User: What surface of the target does this binder cover? The target is the plasmid mobilization relaxosome protein MobC from Eubacteriales.

Target: MARPKKQLPPPKDHQLTIRLTKDLYDVLTADAAAAGLPRTEYIRQLITNRKPVIKQEVVFNDPEILRIFRNLGHYGANLNQIARYLNQGGTITNQIWKDIRECIAEIYNIRDAVKEMAGEYRGSH

Starting minibinder: DPEIFEELLQKMIPSGQLLKMDEAADALARYMESDDPEEKAELFEKAMKLFEEVIDFIRENPQ

Computed backbone of the complex, before any changes:
């Protein structure tokens, strides 16, 4: 019983049979067709890649990102009022200037944190 | 540099960038409160899109 020795993809040699409601089957069929995949391959990719929702929750549960989000929450309550005031010709006070600068700095911090996680994610997968 | 930053603010105000920052922060607050995975994904995507638009504006305008 000789098998090839080259590094082939792992065989797909485990079978699972499931039953789906008609609505779920129709959704699966449409989504797989939109992706240009057979249904079985579409299912395999969902399992392998994990849903974006799950990856987004992992990102949001990062302590550094959560700290940045809480800081942004402190500024967000006033940003709408500040923007309307300034758009109507209001004067930039020192406090308004500081609040906006800190909010922009936190936006850069979250972009950097997300980029590090995306690079770490691509390198891990 | 305060002078460069003030010039940036003078461009950001009429272009609505501060309102985008406020909307994004609100989306993140709702994300943290939600228990629905589909709603959380939508709120995260909305927030990240708005933040990226603000960052792109800043990169194109302080020059």
């Amino acid at each position: 019983m000789a098998r090839p020795k080259k590094q082939l993809p792992p065989p797909k040699d485990h079978q699972l049979t499931i039953r789906l409601t008609k609505d779920l089957y129709d959704v699966l069929t449409a989504d797989a067709a939109a992706a240009g995949l057979p249904r079985t391959e579409y299912i395999r990719q969902l399992i392998t890649n994990r849903k974006p929702v799950i990856k987004q929750e992992v990102v949001f549960n990062d302590p550094e990102i959560l700290r940045i989000f809480r800081n942004l929450g402190h500024y967000g309550a006033n940003l709408n009022q500040i923007a309307r005031y300034l758009n109507q010709g209001g004067t930039i006070t020192n406090q308004i200037w500081k609040d906006i600068r800190e909010c922009i700095a936190e936006i850069y911090n979250i972009r950097d944190a997300v980029k590090e996680m995306a690079g770490e994610y691509r390198g891990s997968h | 540099d305060p002078e460069i930053f003030e010039e940036l603010l003078q461009k950001m105000i009429p272009s609505g960038q501060l309102l985008k920052m406020d909307e994004a922060a609100d989306a993140l607050a709702r994300y943290m409160e939600s228990d629905d995975p589909e709603e959380k994904a939508e709120l995260f995507e909305k927030a990240m899109k708005l933040f990226e638009e603000v960052i792109d504006f800043i990169r194109e305008n302080p020059q």

Model: It covers a largely helical, hydrophobic surface that includes target F69, L72, L79, W97, I100, I104 and I107. The structures here are computed, so every effect on binding is a prediction rather than a measurement.

User: Should I expect M21V in the binder to leave binding intact, or change it?

Model: Change it, for the worse, by prediction. M21, in binder helix 2, rests against target C103, I104 and I107. The mutant has no reliable pose, but valine may be too short to fill that space.

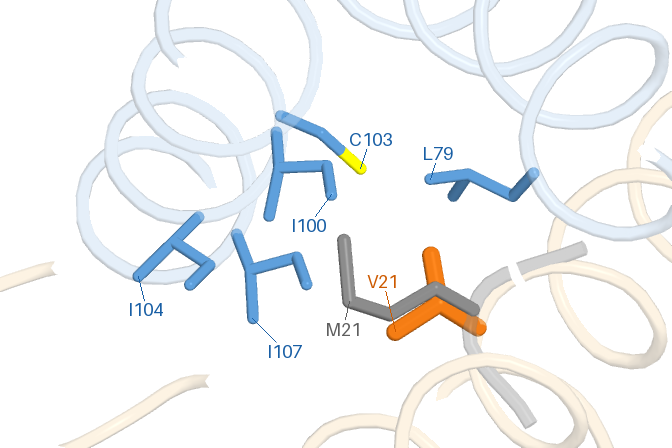
M21V near target C103, I104 and I107, with the old side chain gray, the new one orange and target residues blue. In every panel, a dashed line is a polar contact in that particular model; the text counts only contacts that most of the models share.

User: Before I order M12I, I13V, L18F and L28F together, do they hurt binding?

Model: Yes, predicted binding suffers. Originally, binder M12 and I13 in helix 1 meet target I104, L86 and N87, while binder L18 and L28 in helix 2 meet target A83, I100 and F69. The mutant's placement is uncertain, and no single mutation can be blamed.

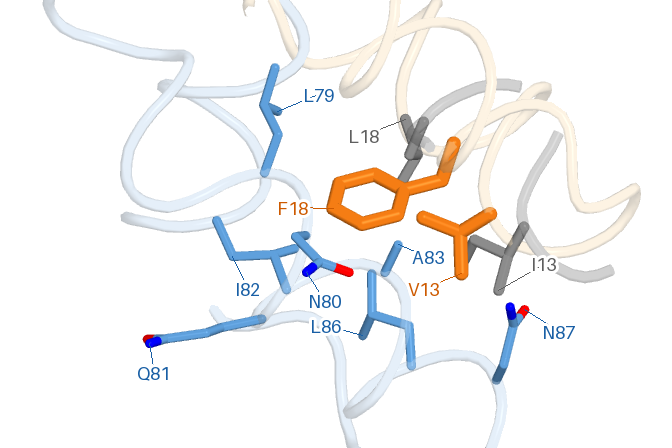
L18F and I13V laid onto the starting pose, near target A83, L86 and N87.

User: Thinking about F5D with M21F. Worth it?

Model: Probably not; binding is predicted to fall. Binder loop residue F5 lies against target W97, R101 and I104. Aspartate removes that ring, and phenylalanine may fit poorly at binder position 21, though no dependable pose supports either explanation.

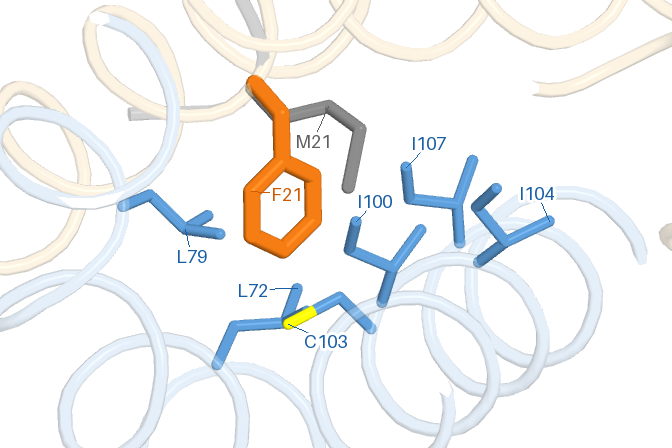
M21F among target L79, C103, I104 and I107.

User: Does the L18Q, A41K mutant hold the target more tightly?

Model: Seemingly not; its modelled grip loosens. Binder L18 sits against target A83 and I100, whereas binder A41 in helix 3 only grazes target Q56. The new contacts are unresolved, but polar glutamine may suit that nonpolar patch poorly.

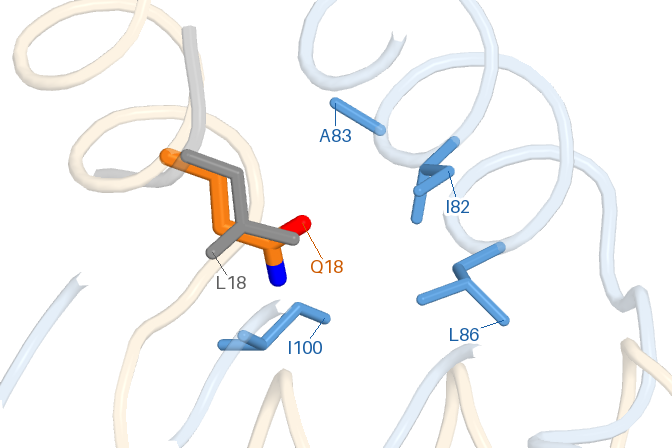
L18Q laid onto the starting pose, near target A83 and I100.

User: Is the Y31F, F44L mutant a weaker or stronger partner?

Model: Weaker, the prediction suggests. Binder Y31 and F44 both lean on target F60, with F44 also reaching target V59. Without a trustworthy mutant pose, the cause is unclear. The start remains the running best.

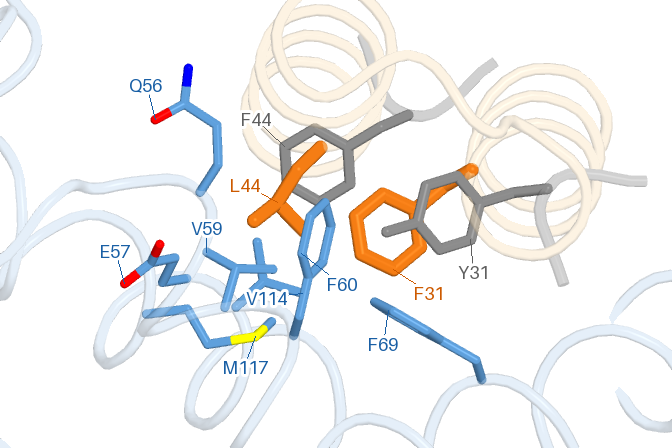
F44L and Y31F near target V59 and F60.

User: Should I expect F5Y, L19D, D22A and A29S together to change binding?

Model: Yes, much for the better, by prediction. Binder Y5 only brushes target W97, and binder D19 trades packing on target A83 for a hydrogen bond to N87. Binder A22 keeps aspartate's contacts with target L79 and N80, while binder S29 newly grazes target G73. Removing a charge beside L79 may help, but no mutation is isolated. All four carry forward in the running best.

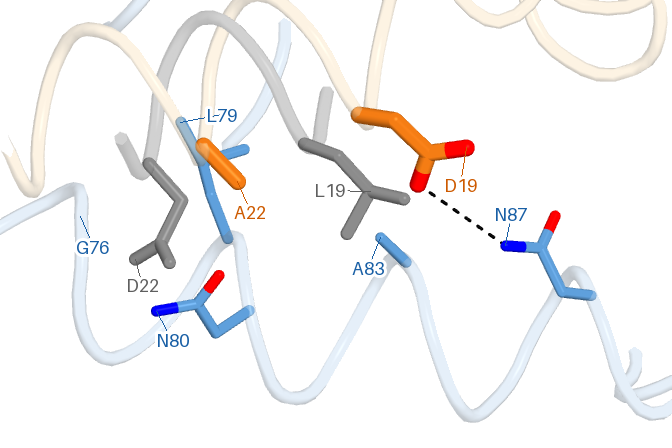
D22A and L19D near target L79, N80, A83 and N87.

User: Before I put Y5T on the order sheet, does it hurt binding?

Model: No, it is actually predicted to help, and it joins the running best. Both tyrosine and threonine merely skim target W97 from the binder's loop, so the contacts don't explain the gain.

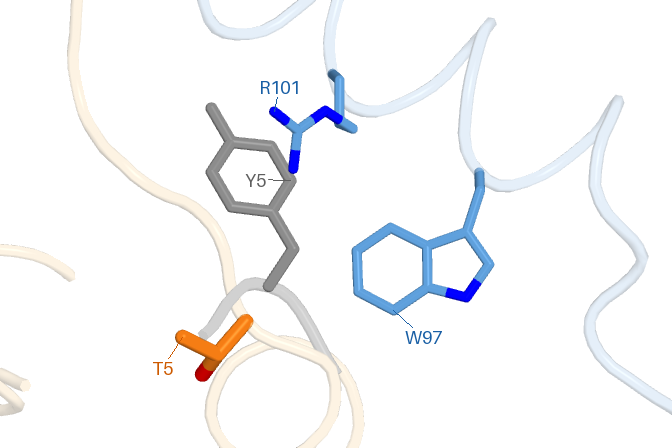
Y5T beside target W97 and R101.

User: Thinking about D19L with A25F. Worth it?

Model: Probably, yes. A gain is predicted, and both enter the running best. In helix 2, binder A25 hardly reaches the target, whereas F25 nestles against target L72, Y75, L79, C103 and I107. Binder D19, by now only grazing target A83 and N87, reverts to a leucine resting on A83. Filling the hydrophobic pocket plausibly helps, though the two effects aren't separated.

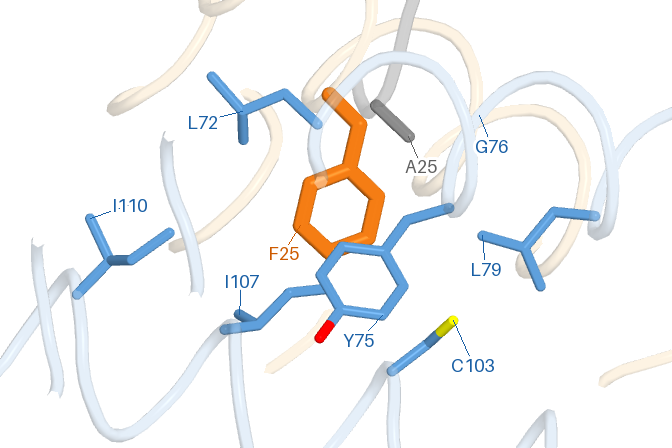
A25F among target L72, Y75, L79, C103 and I107.

User: Does the M21L mutant hold on more tightly?

Model: Seemingly not; its predicted grip loosens greatly. Leucine keeps target L79 and I107 but loses C103 and I104. Methionine's long, unbranched chain apparently reaches where branched ones cannot.

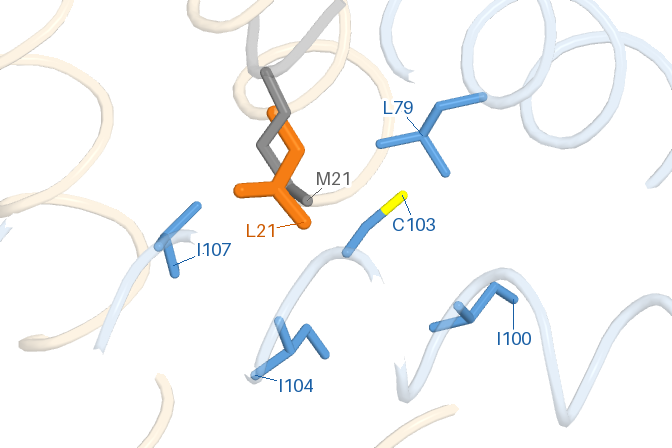
M21L among target L79, C103, I104 and I107.

User: Is the F44M, F51W mutant a weaker or stronger partner?

Model: Much weaker, as modelled. In binder helix 3, F44 now presses on target V114, which methionine scarcely reaches. Binder W51 keeps phenylalanine's contacts with target I107 and I110. Lost packing or tryptophan's bulk could be responsible.

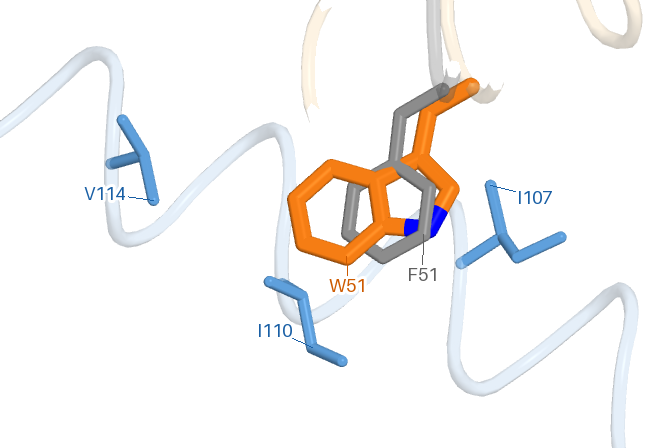
F51W beside target I107, I110 and V114.

User: Should I expect L28Y with P37I to leave binding intact?

Model: No, expect a large change for the worse. Binder L28 contacts target L72 and I110; tyrosine keeps L72 but exchanges I110 for F69. In binder helix 3, I37 loses proline's faint touch on target I54. A ring may fit position 28 poorly, but that mutation isn't isolated.

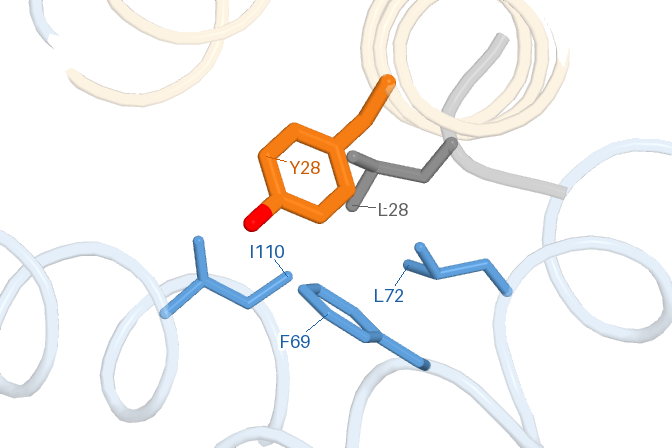
L28Y near target F69, L72 and I110.

User: Before I order F44Y with F51W, does the pair hurt binding?

Model: Yes, computed binding suffers badly. Binder Y44 keeps target V114 and adds a hydrogen bond to E120, while binder W51 adds target R111 to its contacts. Both mutants carrying F51W fare far worse, which casts suspicion on tryptophan without proving it responsible.

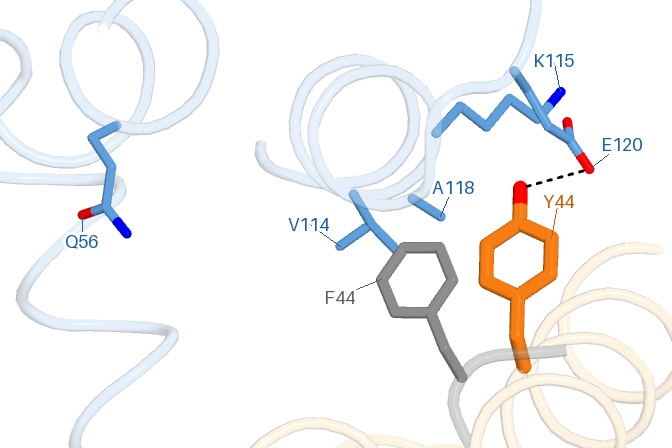
F44Y near target V114 and E120.

User: Thinking about Y31N with F44M. Worth it?

Model: Probably not; binding is predicted to drop. Binder Y31 now rests on target I54, while asparagine finds no lasting partner. Binder position 44 shifts from target V114 to Q56. Either loss of hydrophobic contact could matter.

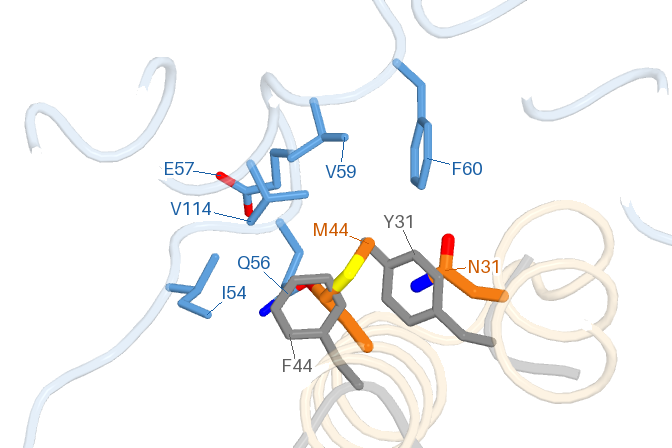
F44M and Y31N near target I54, Q56 and V114.

User: Does the M21V, K40L mutant hold on more tightly?

Model: Seemingly not; its computed grip loosens. Like leucine, binder V21 loses target C103 and I104, again suggesting inadequate reach. Binder position 40 stays peripheral, brushing target K55 instead of I54 and E57.

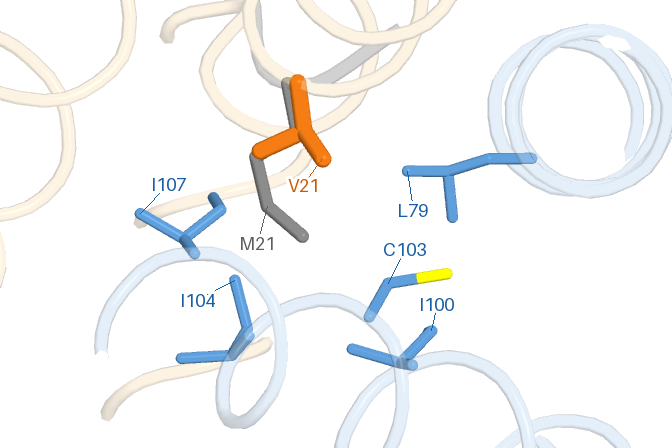
M21V among target L79, C103, I104 and I107.

User: Is the E6F mutant a weaker or stronger partner?

Model: Apparently neither, by prediction. In binder helix 1, phenylalanine keeps glutamate's contact with target W97 and adds I92, without evident benefit. The running best keeps E6.

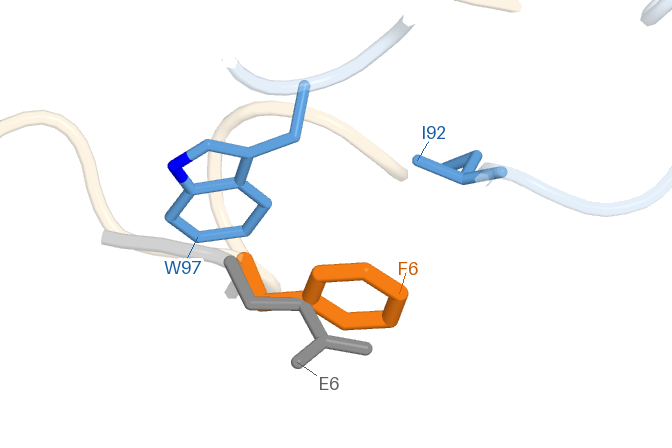
E6F beside target I92 and W97.

User: Should I expect E6I with I55N to leave binding intact, or change it?

Model: Change it, with a steep predicted fall. Binder I6 still meets target W97. In helix 3, binder I55 lies against target I107, Y108 and R111, but asparagine retains only Y108, adding a hydrogen bond to it. That bond probably cannot replace the lost packing, though E6I may contribute.

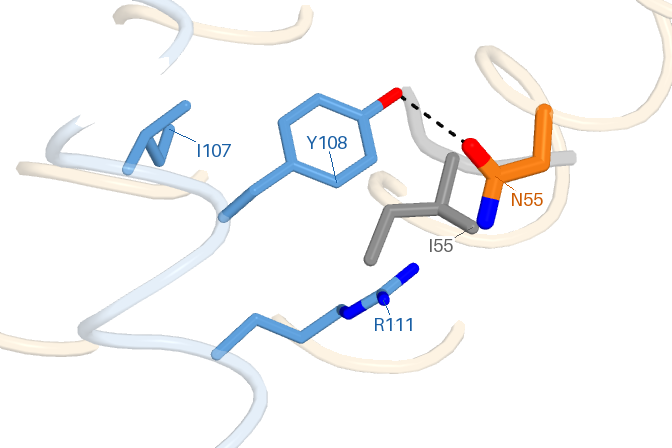
I55N beside target I107, Y108 and R111.

User: Which design is best overall, and what does this target want?

Model: The best carries F5T, D22A, A25F and A29S, with L19 restored, and is predicted to bind far better than the start.

Final binder: DPEITEELLQKMIPSGQLLKMAEAFDALSRYMESDDPEEKAELFEKAMKLFEEVIDFIRENPQ

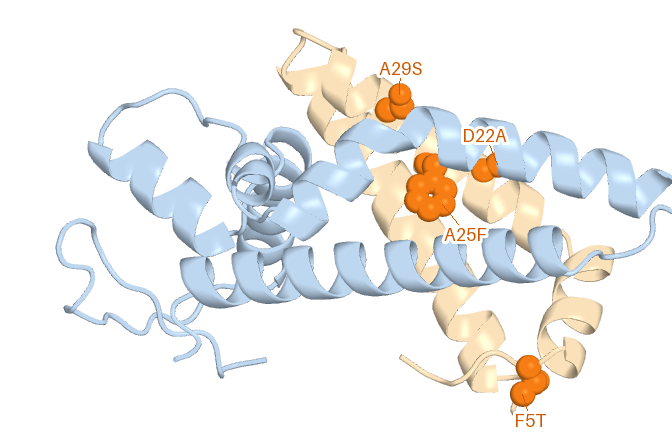
The final complex, with the target pale blue, the binder pale orange and side chains that differ from the start as orange spheres.

The predictions favor a hydrophobic face on binder helix 2: flexible M21 reaching target C103 and I104, aromatic F25 between target L72, Y75 and I107, and small, uncharged A22 beside target L79. Binder L18, L19, L28 and Y31 extend that face. From helix 3, binder F44, F51 and I55 cover target V114, I110 and I107, while binder E52 forms a salt bridge with target R111.

Single mutations support methionine at binder position 21 and threonine over tyrosine at 5; the other preferences are inferred from combinations and contacts. The predictions argue against branched residues at 21, larger side chains at 28 or 51, and polar replacements at 18 or 55, even when the change brings a new contact or hydrogen bond.